Client: The target is a DUF2383 domain-containing protein from Alteromonadales.

Target sequence: MSLSNYDMSPVKELIKVLNGGVEFYKEAKEELSDNTLATIFNKMITEKTRAISELQTYVLIDEGEIEDDSDLVVTMREKYTKLLTVVRADKEHTYLDQLEEVEDRVLDKLSAAMEASLPEPCNIALSQIQIRMQACHDEMKALQQASA

Starting minibinder: SGLTEEELRAKIARVKELVKKLILILERAAKSADPKFRRTLEELIHILRRLVKAMEGDDPYKGLAALREAARQVEANPDAPESARKFFRRALN

Backbone model:
């Protein structure tokens, strides 16, 4: 099996969403200044950081480069959320609502990557990441719903 | 047939650049990692930094020996990620 013959684009798109997600959770943590939420957001950052580390290493092996960009949709959600908090009273719900949407997008890009023709070690890593990202999504969905 | 010295020198230079990028991946991860994961990453980063320093010299055989030693250290570490093991297996042929 040769890693050099694979199209890593779906993995790179997932990395972009994870990069943007880490950035967004860091902003939310700073903006909300809530110790309970900060603990949860740190867990989300840690899980995504682990995923990024594994996936970037496979991209590096195959392409000789890493993916530094963030997903444009996630970046735009972050900016939009900051503007929304100027006019909305419930700053926590506003952030949780948009962060849940980021979790949806992570799972969408993960599904797309898992459908691609990729090296077996990368497929195994994606399967393990899927389990952990599903748990992240479910936790943020519950928070978003409770904050309504 | 094996690599000429010229081919080995080119390979060591290319591997050195890839190792620098792997260090960057791990350093970024360490900034956001929980303490246990951070310790694992810092141990690996330390190995990789020593490797880069050894590969900066003019002797590609010293670079190759350093690469083999780094690979052995990673293989011996039960906490090392599978992607790091794969990186070294690919780098060593």
């Amino acid at each position: 099996m040769s890693l050099s013959n694979y199209d890593m684009s779906p993995v790179k798109e997932l990395i972009k969403v994870l990069n943007g997600g880490v950035e967004f959770y860091k902003e939310a943590k700073e903006e909300l200044s809530d110790n309970t939420l900060a603990t949860i957001f740190n867990k989300m950052i840690t899980e995504k950081t682990r995923a990024i580390s594994e996936l970037q290493t496979y991209v590096l092996i195959d392409e000789g480069e890493i993916e530094d960009d963030s997903d444009l949709v996630v970046t735009m959600r972050e900016k939009y959320t900051k503007l929304l908090t100027v006019v909305r009273a419930d700053k926590e719900h506003t952030y949780l609502d948009q962060l849940e949407e980021v979790e949806d997008r992570v799972l969408d890009k993960l599904s797309a990557a898992m459908e691609a023709s990729l090296p077996e070690p990368c497929n195994i890593a994606l399967s393990q990441i899927q389990i952990r990202m599903q748990a992240c999504h479910d936790e943020m969905k519950a928070l978003q719903q409770a904050s309504a | 047939s094996g690599l000429t010295e010229e081919e080995l020198r080119a390979k060591i230079a290319r591997v050195k650049e890839l190792v620098k990028k792997l260090i960057l991946i791990l350093e970024r991860a360490a900034k956001s990692a929980d303490p246990k994961f951070r310790r694992t990453l810092e141990e690996l980063i330390h190995i990789l930094r020593r490797l880069v320093k050894a590969m900066e010299g003019d002797d590609p055989y010293k670079g190759l020996a350093a690469l083999r030693e780094a690979a052995r250290q990673v293989e011996a570490n039960p906490d090392a990620p599978e992607s790091a093991r794969k990186f070294f297996r690919r780098a060593l042929n």

Consultant: Every structure and outcome here is computed, so each verdict rests on a prediction rather than an assay.

Client: Does the binder mutation I25L reduce binding to the target?

Consultant: Yes, it is predicted to reduce it sharply. In the parent, meaning the best design so far, I25 on helix 1 nestles against target S53, Q56, L60 and I66. With leucine, the binder has no reliable placement. Both side chains are hydrophobic and equal in size, so the position of the branch probably matters.

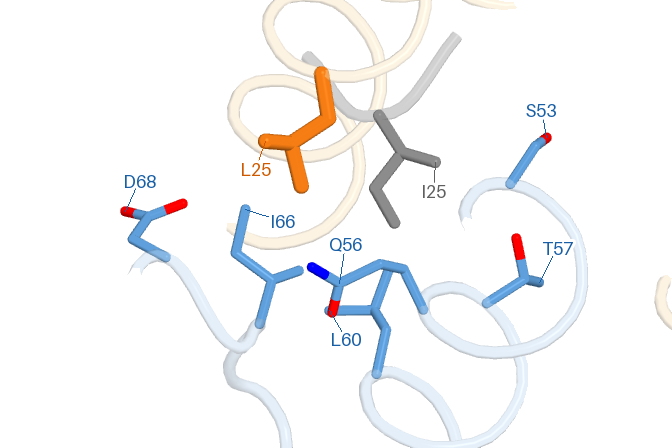
I25L overlaid on the parent's pose, with the old side chain gray, the new one orange and target residues, including S53, Q56, L60 and I66, blue. These views use one predicted model apiece and draw its polar contacts as dashes; the text follows the consensus of the predictions, so the two can differ.

Client: With I25T, is binding tightened or loosened?

Consultant: Greatly loosened, by the look of the prediction, and again no dependable pose emerges. Threonine branches where isoleucine does, but it is shorter and polar, so it likely covers target L60 and I66 poorly.

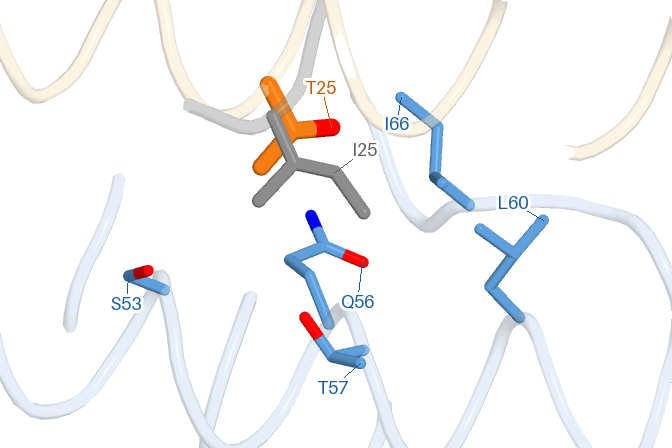
I25T overlaid on the parent's pose, near target S53, Q56, L60 and I66.

Client: Explain whether the K21E/R28P candidate gains or loses affinity compared with the parent.

Consultant: It loses much of its predicted affinity. On helix 1, K21 forms a salt bridge with target E65, hydrogen-bonds to the G64 backbone and leans on L60, while binder R28 pairs with target D68. The candidate's pose is uncertain. Glutamate could repel E65, and proline removes a positive charge and may distort the helix, but their effects cannot be separated.

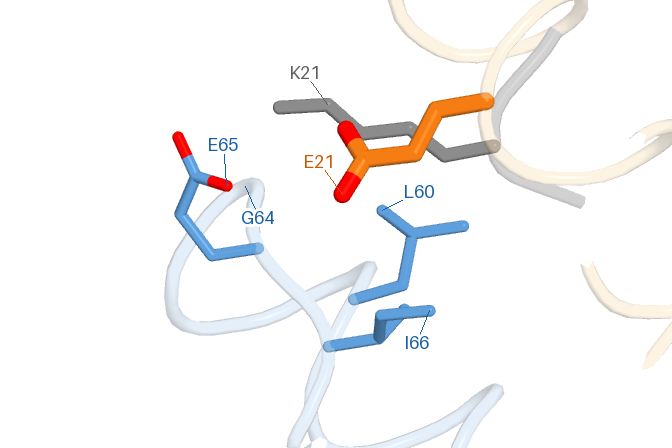
K21E overlaid on the parent's pose, beside target L60, G64, E65 and I66.

Client: Does L18S/A29N bring about stronger binding than the parent's?

Consultant: No, modelled binding weakens greatly, with no trustworthy pose. On helix 1, L18 rests against target L60 and G64, whereas A29 only grazes target T49 and S53. Serine may give up hydrophobic cover and asparagine may crowd the interface; either or both could be responsible.

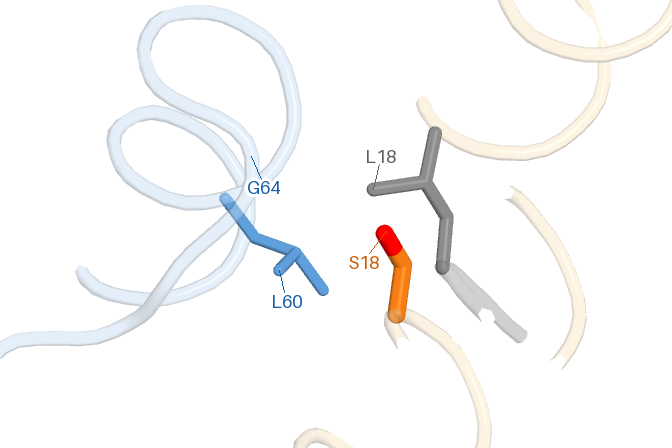
L18S beside target L60 and G64.

Client: Is L22S an upgrade over the parent for binding?

Consultant: No, it's a large predicted downgrade. L22 on helix 1 sits against target T57, and the serine candidate cannot be placed with confidence. Serine may simply be too short to reach that threonine.

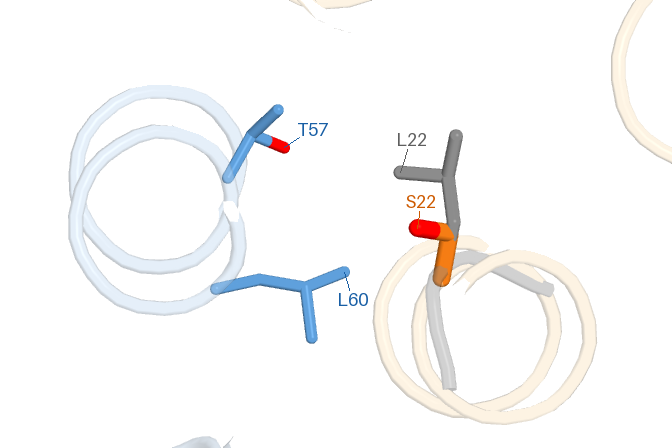
L22S overlaid on the parent's pose, near target T57 and L60.

Client: Does A29Y reduce binding?

Consultant: Yes, it is expected to reduce it. The small alanine on helix 1 just brushes target T49 and S53. Tyrosine yields no settled pose, so I can only infer that there is too little room for a ring.

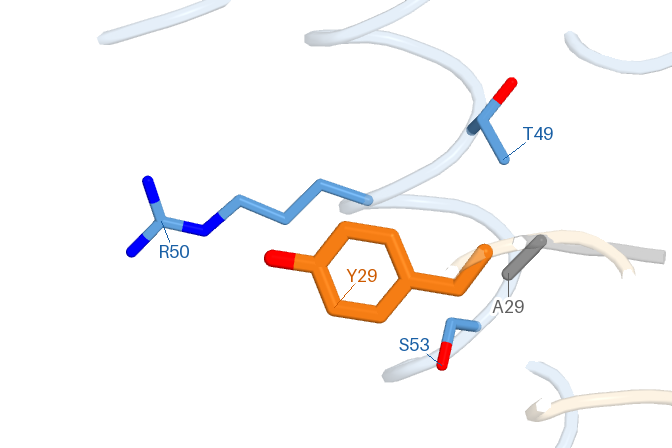
A29Y beside target T49, R50 and S53.

Client: With F37R, is binding tightened or loosened?

Consultant: Loosened a great deal, going by the prediction. F37 on helix 2 lies against target R50, an arrangement that suits an aromatic ring. The new contacts are uncertain, but arginine would bring a positive charge next to R50, and repulsion is a plausible cause.

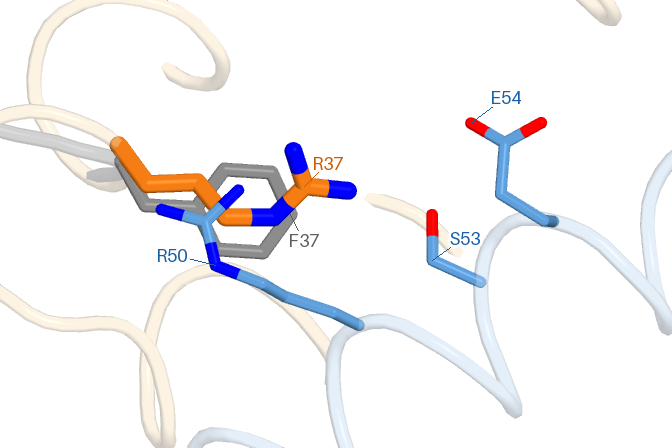
F37R overlaid on the parent's pose, near target R50, S53 and E54.

Client: Does the K21Y candidate gain or lose affinity against the parent?

Consultant: It loses predicted affinity heavily and has no reliable pose. Tyrosine cannot reproduce lysine's salt bridge to target E65, and may miss the G64 backbone too. With binder R28 intact this time, the result suggests that K21 matters in its own right.

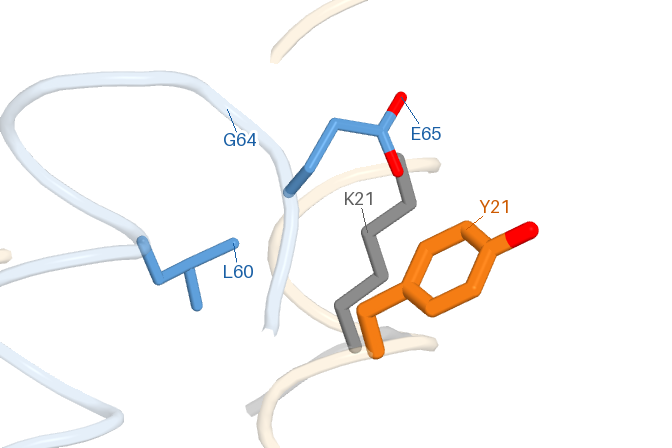
K21Y overlaid on the parent's pose, beside target L60, G64 and E65.

Client: Does K86Y bring about stronger binding?

Consultant: Yes, much stronger binding is predicted. K86 on helix 4 touches only target P121, while tyrosine also reaches Y58 and I61. Its broad ring probably suits this largely hydrophobic patch better than a flexible, charged chain. The gain comes even though binder D34 loses its salt bridge to target R50 and binder F87 loses contact with target L60. This candidate becomes the parent.

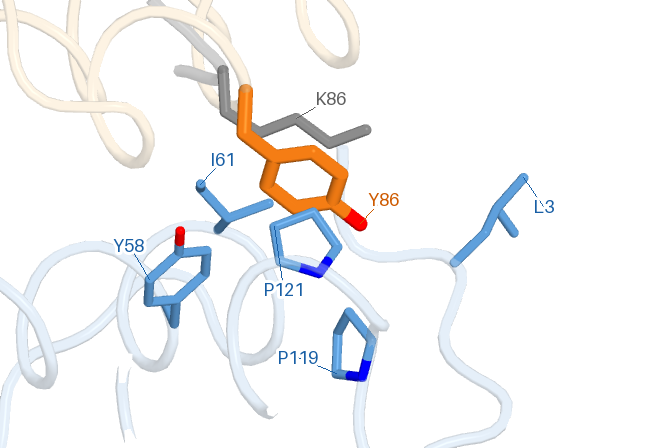
K86Y among target Y58, I61, P119 and P121.

Client: Is S83L an upgrade over this parent?

Consultant: No, it's a steep downgrade in computed binding. In this parent, S83 on helix 4 tucks against target T57 and Y58. Leucine leaves the pose unresolved, perhaps because its bulk holds the helices apart.

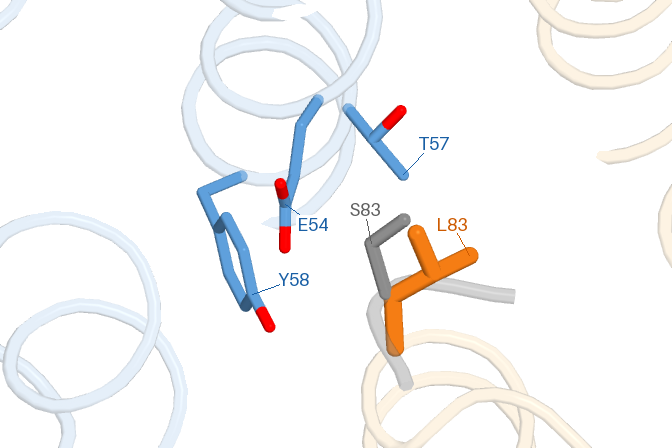
S83L beside target E54, T57 and Y58.

Client: Does S83I reduce binding?

Consultant: Yes, modelled binding drops severely. Serine's fit against target T57 and Y58 again gives way to an uncertain pose. Since leucine and isoleucine both fare badly, the site seems to need something small, polar or both.

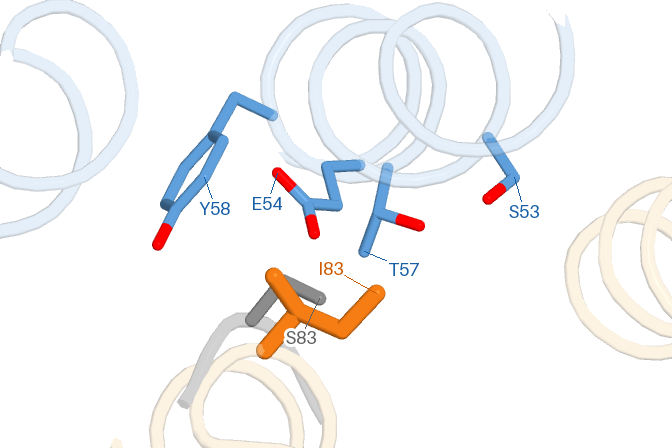
S83I beside target S53, E54, T57 and Y58.

Client: With I25L on the parent that carries K86Y, is binding tightened or loosened?

Consultant: Greatly loosened, as modelled. Isoleucine meets target S53, Q56, L60 and I66, but leucine retains only Q56. That supports the idea of a shape-specific fit, whose loss the tyrosine on helix 4 does not make up for.

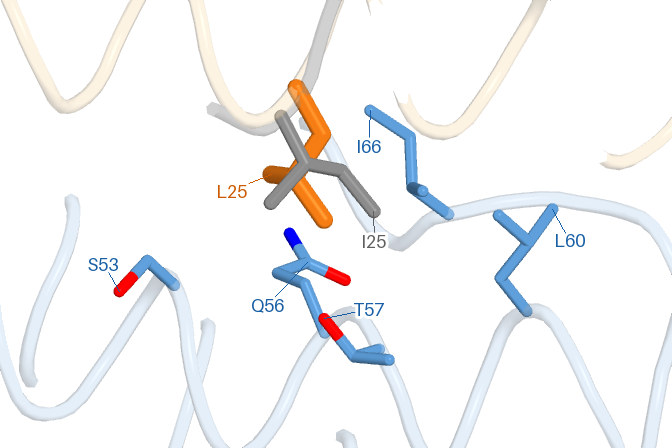
I25L among target S53, Q56, L60 and I66.

Client: Explain whether the S32D candidate gains or loses affinity compared with the parent.

Consultant: It gains predicted affinity. In this parent, S32 on helix 1 touches target T49 and makes a backbone hydrogen bond to T46. Aspartate keeps both, adds a salt bridge to target K26 and contacts I45. In the adjoining binder loop, D34 regains its contact with target T46 and its salt bridge to R50. Engaging K26 and I45 may steady this end of the helix. S32D is carried forward.

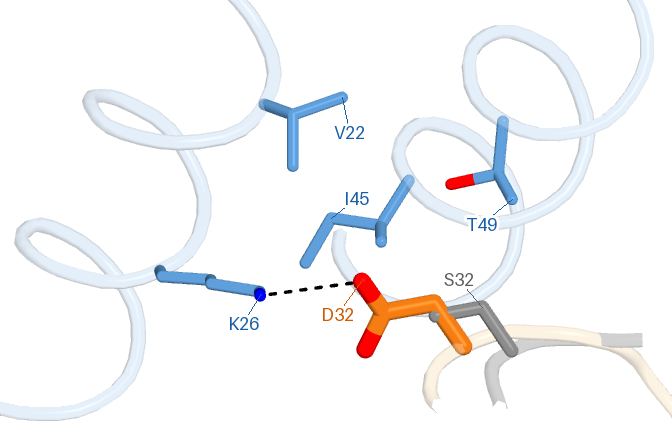
S32D near target V22, K26, I45 and T49.

Client: Does L26Y/F37Y bring about stronger binding than the parent's?

Consultant: Yes, stronger binding is expected. L26 on helix 1 has no consistent target contact, and tyrosine there only skims target T57. On helix 2, Y37 keeps the ring against target R50 and adds a hydrogen bond to S53. Binder S83 also recovers a hydrogen bond to target E54, while binder D32 loses its backbone bond to target T46. The Y37 hydroxyl is an appealing explanation, but neither mutation appears alone, so neither can take the credit. Both join the parent.

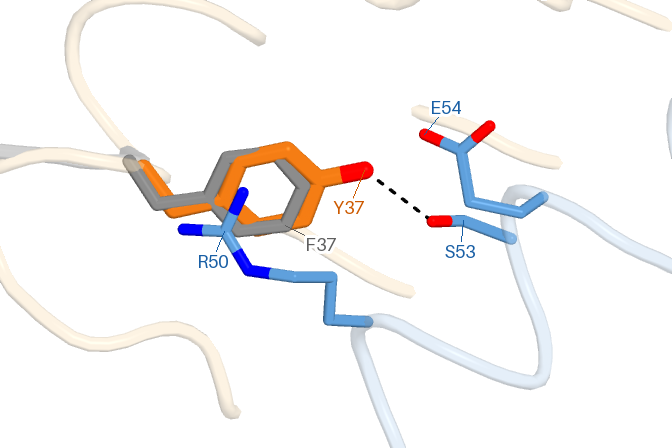
F37Y beside target R50, S53 and E54.

Client: Is L24F an upgrade for binding?

Consultant: No, it's predicted to be a sideways move. Either side chain on helix 1 rests on target I66, so the ring finds no new partner. Binder S83 loses its hydrogen bond to target E54, with no evident net cost. The parent keeps L24.

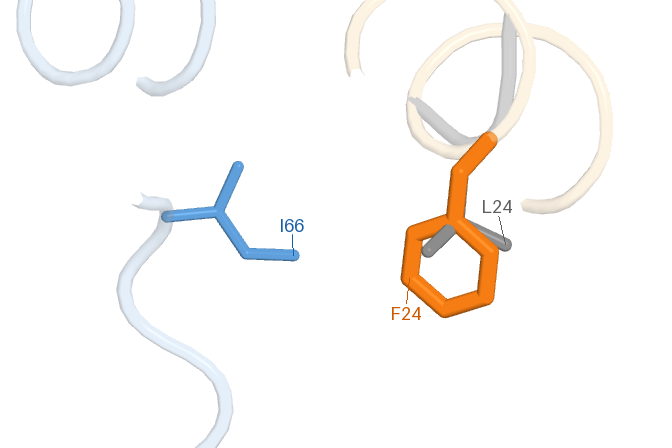
L24F beside target I66.

Client: Does D32Y reduce binding?

Consultant: No, computed binding holds. Tyrosine trades the salt bridge with target K26 for a hydrogen bond and packing against that lysine, keeps I45 and T49, and restores the backbone bond to T46. Binder Y37 also gains a hydrogen bond to target E54. Reaching K26 and I45 thus seems to matter more than carrying a negative charge. The parent retains D32.

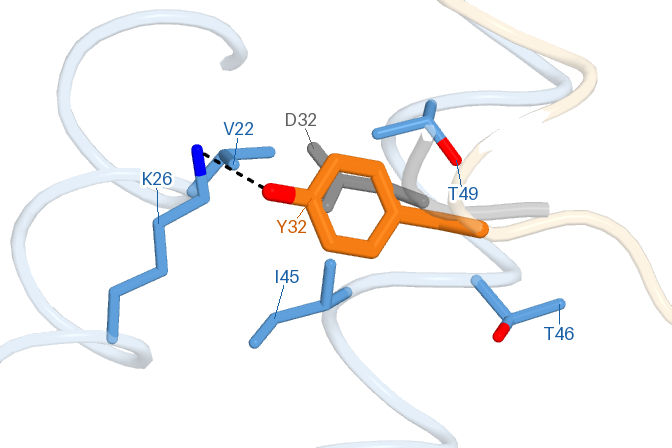
D32Y near target K26, I45, T46 and T49.

Client: With L22N, is binding tightened or loosened?

Consultant: Seemingly neither, according to the prediction. Leucine's packing against target T57 becomes a hydrogen bond, and asparagine also touches target L60. Binder F87 picks up target T57, while binder S83 loses its bond to target E54. A polar residue can evidently serve here, perhaps if it reaches farther than serine, although L22S sits on a different parent. L22 stays.

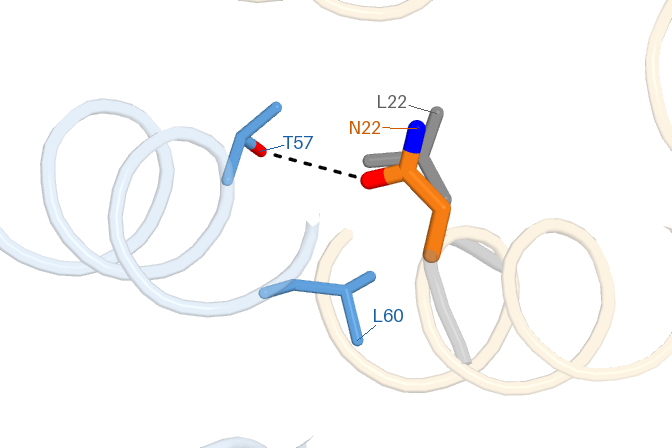
L22N beside target T57 and L60.

Client: Which candidate ranks best overall?

Consultant: The one carrying L26Y/S32D/F37Y/K86Y. It is predicted to bind far better than the starting design, with a confidently modelled interface.

Its sequence: SGLTEEELRAKIARVKELVKKLILIYERAAKDADPKYRRTLEELIHILRRLVKAMEGDDPYKGLAALREAARQVEANPDAPESARYFFRRALN

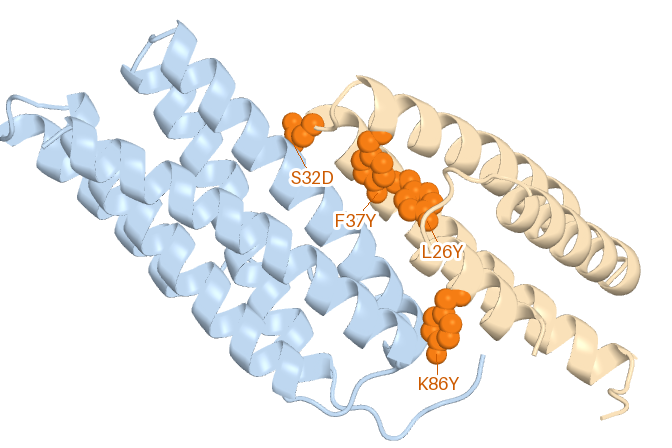
The whole final complex, with the target pale blue, the binder pale orange and the side chains that differ from the start as orange spheres.

Client: What does this target want from a binder?

Consultant: The predictions favor a closely fitted hydrophobic center flanked by complementary charges. On binder helix 1, that means isoleucine at 25 against target L60 and I66, supported by L18 and by leucine or phenylalanine at 24. Position 22 appears to need enough reach for target T57, which leucine or asparagine supplies. Positive side chains at 21 and 28 match target E65 and D68, while aspartate or tyrosine at 32 engages target K26 and I45.

Around target R50, they favor binder D34 and an aromatic ring at 37, with Y37 ranking best in company with Y26. On helix 4, they favor a small serine at 83 and, for the largest gain, tyrosine at 86 across target Y58, I61, P119 and P121. Binder F87 and R90 also lean on that isoleucine.

To preserve predicted binding, avoid leucine or threonine at 25, serine at 22, tyrosine at 21 or 29, arginine at 37 and bulky aliphatic side chains at 83. The pairs K21E/R28P and L18S/A29N are also strongly disfavored.